Reshaping a minibinder for a GNAT acetyltransferase

The surface this binder covers spans several strands, a helical stretch and the loops around them, mixing aromatic and aliphatic side chains with many acidic ones. It belongs to an acetyltransferase (GNAT) domain-containing protein from Bacillales.

The target sequence, possibly one domain of the protein: MKEIHGKKVMLKEATEKDIHETKVTKAEYHREWSDEGILPEVPSALIIEADQQLIGYVGAYWIDKNTNWLETGIVIYDSDYWNGGYGSEAYKLWIDYLFEATTLHRVGMSTWSGNDRMIKVAQKLGMKEEARIRRAREVDNRYYDAVKMGILREEWDGGS

The starting minibinder, 83 residues in four helices: GDSRYERFLIALLLLLRLLRKEGFSPEEIKSFRDFFVKIVKKGYSPEEAQQLLAKFMRSQKNRNPKRKRAVIRAIYDIFFFLR

Computed backbone of the complex, before any changes:
């Protein structure tokens, strides 16, 4: 898979050099090696690069592959990039790619009621709240709601 | 199979780079890495996670609150992969 370029961010696969930087070996990881991705030639995660720095990642995982139920995620670790639209751009590129590279009819995501920034990004991209589980998430010794959001392929194509 | 391995390695990479950018010493960075490698091998308890966070919070009293929160969020993100 090649790089996905946006205006201020790029999505790319982790390199062998990147992985070696962690100094984690196969012997240290007791779970299976990573598979090829969520589908052949569709990775389960990509690194977000901005200003030649690795600032976060986008990811995807099956809730239930038998019904094509995929959830996605995005995390910006570098707080210098929490504002300025880097997350929104990266997440849009990821969802664009997933819909283009697959036949998925939808993508979802999970977050929590105190993560206002992520909820606003998802809403800006057209995602709708689909479930809210009261007080299912504990963050900093407080209970918040677990929130699920999602978007349908026809909503993505029609509202782009 | 467990497809979370790739995401764990990416998350760990990003944590280590964040710690370096935030001025953590090589010894501190190694301590974080060694902790996560240990719990990848055997799992972890909520008590161990709380102890790590408490130790981290105590050692980070003088750091910028926004950047301290970023490191805490990265740590929590990795814990979710290790369930």
């Amino acid at each position: 898979m090649k790089e996905i370029h946006g205006k201020k961010v790029m999505l790319k696969e982790a390199t062998e050099k990147d992985i070696h930087e962690t100094k984690v070996t196969k012997a240290e990881y007791h779970r299976e090696w990573s598979d090829e991705g969520i589908l052949p030639e569709v990775p389960s995660a990509l690194i977000i690069e901005a200003d030649q720095q690795l600032i976060g990642y986008v990811g995807a995982y099956w809730i239930d592959k038998n019904t094509n139920w995929l959830e996605t995620g995005i995390v910006i670790y570098d707080s210098d990039y929490w504002n300025g639209g880097y997350g929104s751009e990266a997440y849009k590129l990821w969802i664009d790619y997933l819909f283009e590279a697959t036949t998925l009819h939808r993508v979802g995501m999970s977050t929590w009621s105190g993560n206002d920034r992520m909820i606003k990004v998802a809403q800006k991209l057209g995602m709708k709240e689909e479930a809210r589980i009261r007080r299912a998430r504990e963050v900093d010794n407080r209970y918040y709601d677990a929130v699920k959001m999602g978007i349908l392929r026809e909503e993505w194509d029609g509202g782009s | 199979g467990d497809s979370r391995y790739e995401r764990f390695l990416i998350a760990l990479l990003l944590l280590l780079r964040l710690l370096r950018k935030e001025g953590f010493s090589p010894e501190e960075i190694k301590s974080f890495r060694d902790f996560f490698v240990k719990i990848v091998k055997k799992g972890y308890s909520p008590e161990e996670a709380q102890q790590l966070l408490a130790k981290f919070m105590r050692s980070q009293k003088n750091r910028n609150p926004k950047r301290k929160r970023a490191v805490i969020r990265a740590i929590y993100d990795i814990f979710f992969f290790l369930r």

Every structure and every effect on binding described here is predicted by computation, with nothing measured. Each design is made from and compared with the reference, the best design so far, which at first is the starting sequence.

K21E+K41E is less likely to bind, by the model. Binder K21, in helix 1, forms salt bridges with target D78 and D80, while K41, in helix 2, rests against target E28. The glutamates put negative charge beside D78 and E28 instead. Repulsion is a reasonable explanation, though the cost cannot be assigned to either substitution alone.

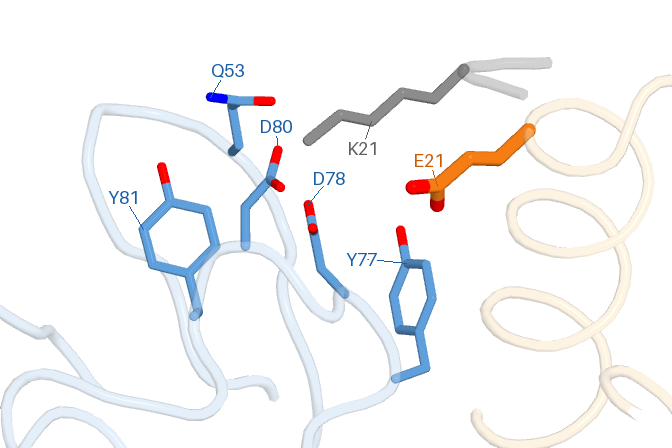
K21E near target D78 and D80, with the old side chain gray, the new one orange and target residues blue. Throughout, dashed lines are the polar contacts of just the one model drawn; some don't hold up in repeat predictions, and the text doesn't count them.

L14K makes binding far less likely in the model. This helix 1 leucine nestles among target L54, G56, Y57 and Y77, and with lysine there the binder cannot be placed reliably. Burying a charge in so hydrophobic a spot is probably too costly.

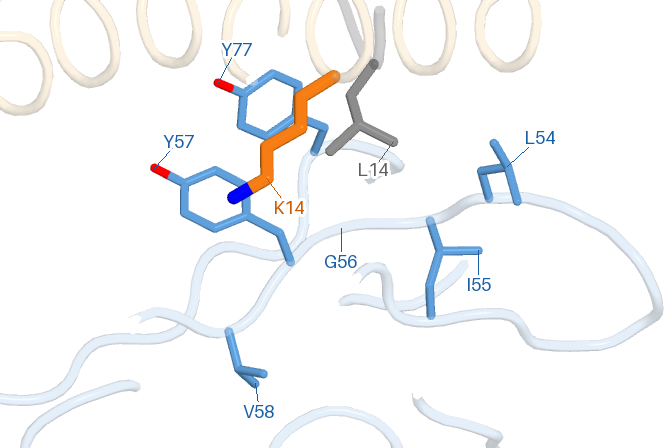
L14K laid onto the earlier design's pose, with target L54, G56, Y57 and Y77.

With K41N, the modelled chance of binding is about the same. The helix 2 asparagine trades lysine's packing against target E28 for hydrogen bonds to the backbone of E28 and H30. A positive charge appears dispensable here, but the reference keeps its lysine.

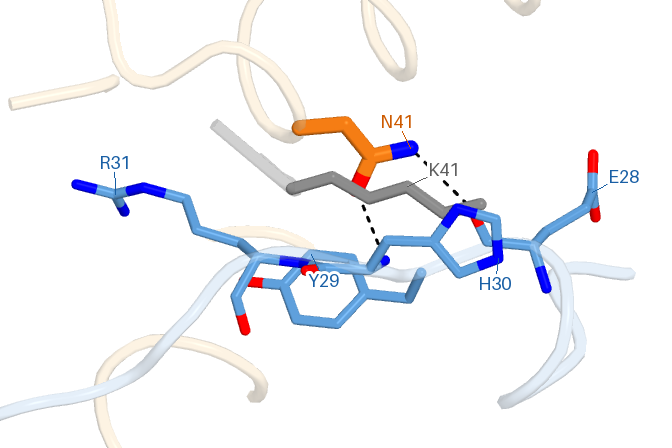
K41N beside target E28 and H30, with the old binder laid onto the new pose.

The model finds R33E less likely to bind. Arginine, on helix 2, touches target K23 and hydrogen-bonds to its backbone, whereas glutamate keeps only the touch. Losing that bond while adding negative charge near target E28 may explain the drop.

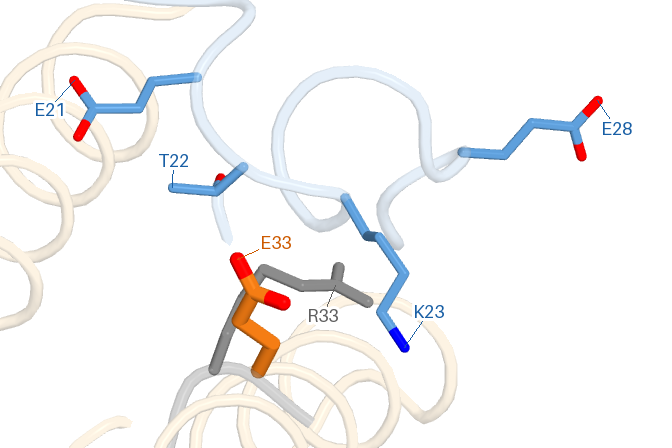
R33E with target T22, K23 and E28.

A74F is more likely to bind, by the model, and becomes the reference. The helix 4 alanine reaches only target Y77, while phenylalanine lies against both V75 and Y77, plausibly covering more hydrophobic surface. Helix 3 also joins in, with binder Q51 hydrogen-bonding to the backbone of target E138 and binder R58 pairing with target D140.

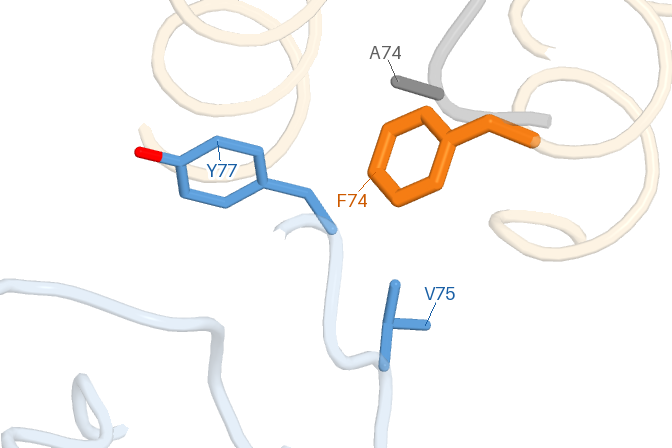
A74F with target V75 and Y77.

L9A+L13E lowers the predicted likelihood of binding. In helix 1, L9 fits against target I19 and V24, but alanine only grazes I19 and T22. Binder L13 lies along target D18 and E21, so its replacement sits between two acids, despite gaining a hydrogen bond to E21's backbone. Binder R17 also loses its salt bridge to target E21. Lost packing, repulsion or both could be responsible.

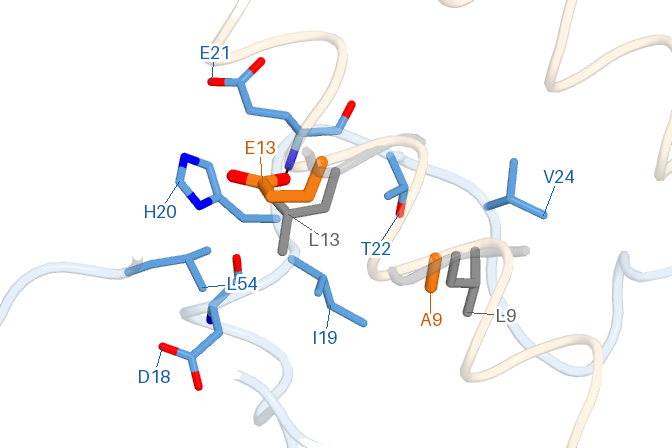
L9A+L13E among target D18, I19, E21, T22 and V24.

E6L+F80T comes out of the model more likely to bind, and both substitutions enter the reference. In helix 1, a hydrogen bond to target S44 gives way to leucine packing against target W33 and D35, and nearby binder S3 gains hydrogen bonds to that loop. In helix 4, threonine keeps phenylalanine's contacts with target G59, Y61 and G73 but loses I74. Leucine against tryptophan is sensible chemistry, yet neither substitution is tested alone.

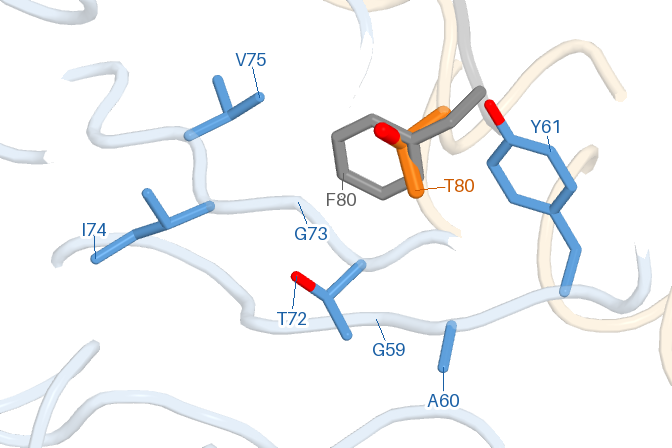
F80T with target G59, Y61, G73 and I74.

R73F+T80D leaves predicted binding essentially unchanged and is not kept. Binder position 73 moves from target W112 to V139 and D140. Further along helix 4, aspartate exchanges threonine's packing for a salt bridge with target R137 and a hydrogen bond from its own backbone to target Y61. The substitutions could each be neutral, or they could cancel.

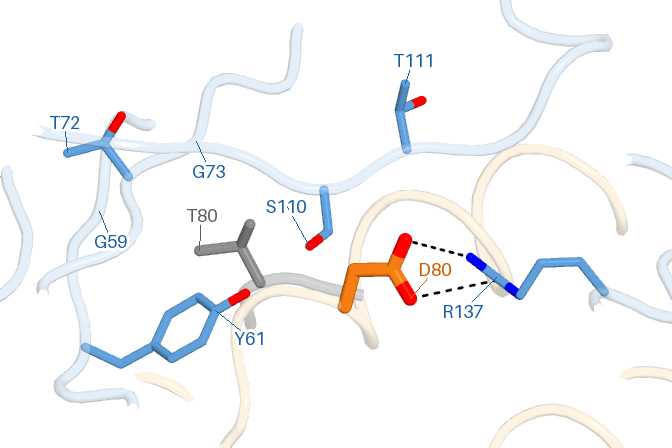
T80D with target Y61, S110 and R137.

Y76R is less likely to bind, according to the model. The helix 4 tyrosine lies on target V139 and D140 and hydrogen-bonds to D140's backbone. Arginine retains only V139, and the helix 3 links to target E138 and D140 disappear. Although this patch is acidic, the ring's fit seems to matter more than an opposite charge.

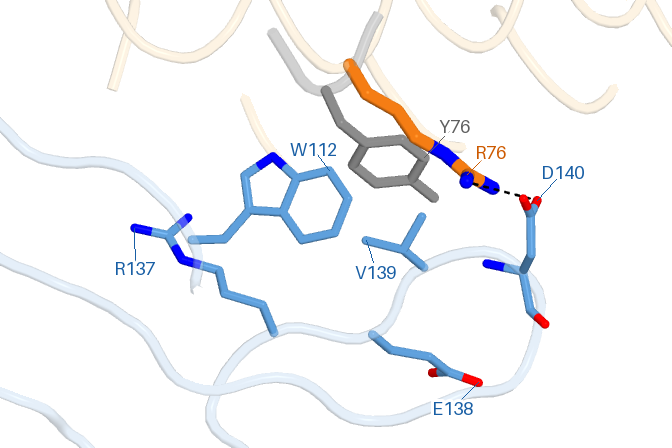
Y76R beside target E138, V139 and D140.

For L14R, the modelled likelihood of binding falls sharply. Leucine's seat against target Y57 and Y77 gives way to a complex with no dependable arrangement. As with lysine, the likely trouble is a long, charged side chain in a hydrophobic site.

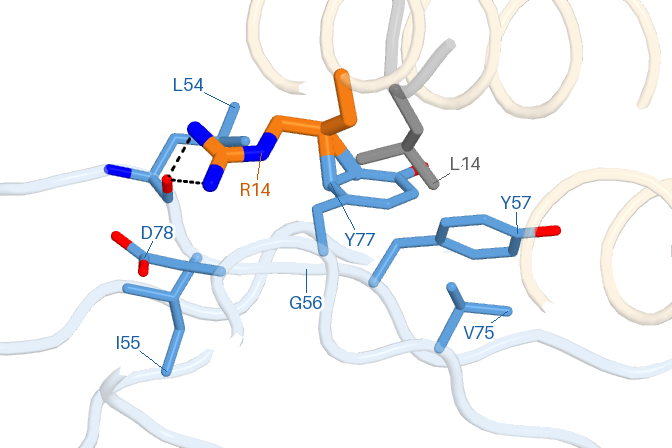
L14R among target L54, G56, Y57 and Y77.

By the model, L14Y+Y76M is far less likely to bind. The new tyrosine touches target L54, Y77 and D78 but loses leucine's contact with Y57. Methionine has no stable partner where binder Y76 held target V139 and D140, and the whole binder shifts. The ring may be too bulky for position 14, but the loss at position 76 could also contribute.

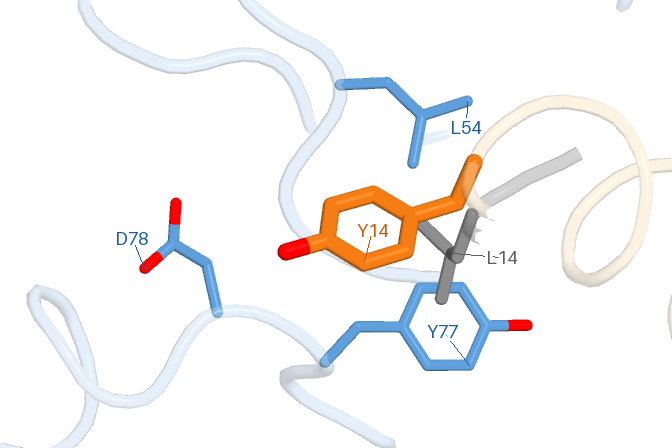
L14Y with target L54, Y77 and D78, the old binder laid onto the new pose.

R7H makes the design more likely to bind in the model and is carried forward. In the reference, this helix 1 arginine only brushes target S44, A60 and Y61. Histidine settles against S44, A45 and Y57, hydrogen-bonding to Y57 and to both the side chain and backbone of S44. A compact polar ring seems to suit this spot better than a long, flexible cation.

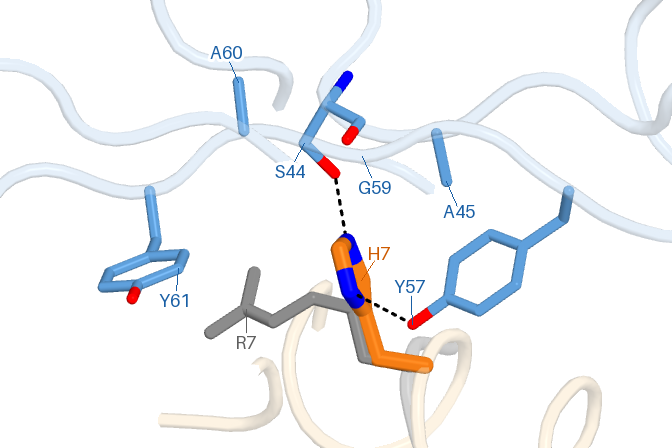
R7H with target S44, A45 and Y57.

With I10R, binding is predicted to be far less likely. Isoleucine, on helix 1, sits against target A14 and Y57, whereas arginine touches only A45. Contacts from binder D2, S3 and Y5 to target R31 and D35 are lost too. The charged side chain probably fits poorly and unsettles the start of the helix.

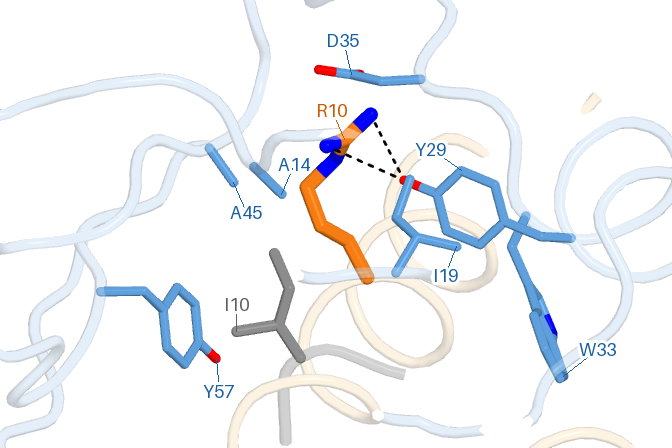
I10R with target A14, A45 and Y57.

D77N is about as likely to bind as the reference, by the model, so aspartate stays. Both side chains hydrogen-bond from helix 4 to target W112 and N115, suggesting that these bonds do not need a negative charge.

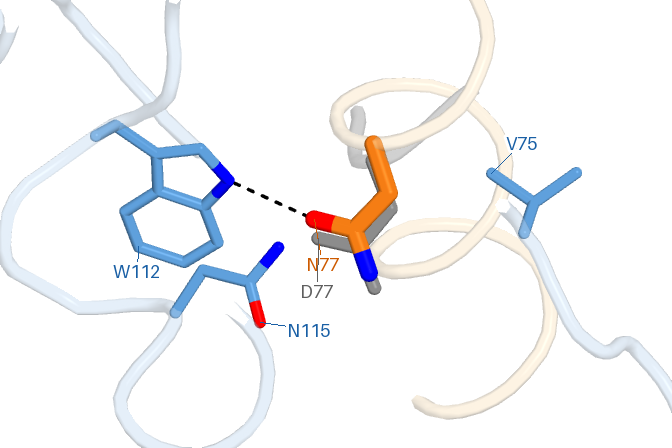
D77N with target W112 and N115.

Y5M makes no real difference to the predicted chance of binding and is set aside. The helix 1 tyrosine touches target Y29, R31, E32 and W33, and methionine keeps just the two aromatic partners. Hydrophobic contact with those rings may be most of what this position supplies.

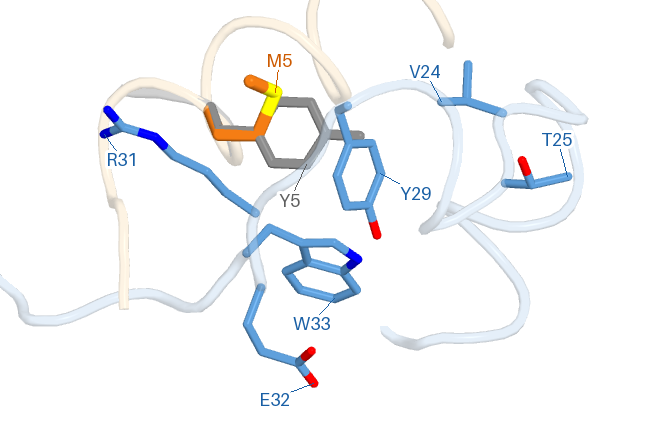
Y5M among target Y29, R31, E32 and W33.

The model rates L12F less likely to bind. Phenylalanine adds target V24 to the helix 1 leucine's contact with T22. However, binder R33 loses its own contact with V24, and hydrogen bonds vanish from binder H7 to target Y57 and from binder K41 to the backbone of target E28. The larger ring may gain its contact at the expense of the wider fit.

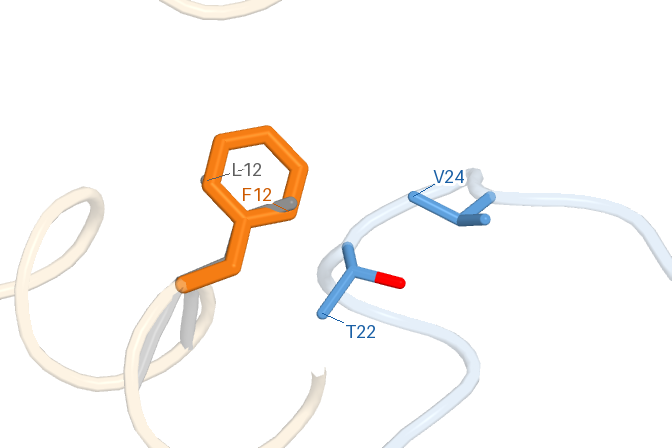
L12F with target T22 and V24.

The best design overall carries E6L+R7H+A74F+F80T. By the model, it is far more likely to bind than the start, and its interface is predicted with confidence.

Its sequence: GDSRYLHFLIALLLLLRLLRKEGFSPEEIKSFRDFFVKIVKKGYSPEEAQQLLAKFMRSQKNRNPKRKRAVIRFIYDIFTFLR

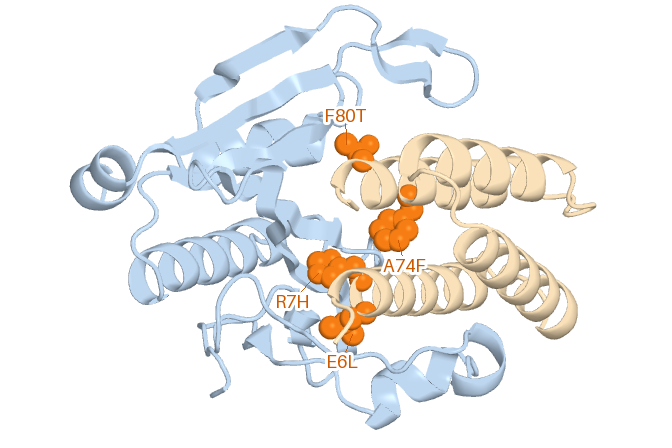
The final complex, with the target pale blue, the binder pale orange and side chains that differ from the start as orange spheres.

The predictions favor a binder that lays helices 1 and 4 over target Y57, V75 and Y77. On helix 1, they call for aliphatic side chains at positions 10 and 14 and a compact hydrogen-bonding ring at 7. On helix 4, they prefer phenylalanine at 74 and tyrosine at 76, the latter reaching target V139 and D140. Leucine at 6 and threonine at 80 are supported as a pair. Elsewhere on the binder, they favor keeping R33 and L12 and, on the weaker evidence of paired substitutions, L9, L13 and K21.

There appears to be room for methionine at binder position 5 and asparagine at 41 or 77. What the predictions discourage most is a long, positively charged side chain at 10 or 14. They also argue against extra bulk at 12, and against glutamates on helices 1 and 2 that approach the target's acidic patches.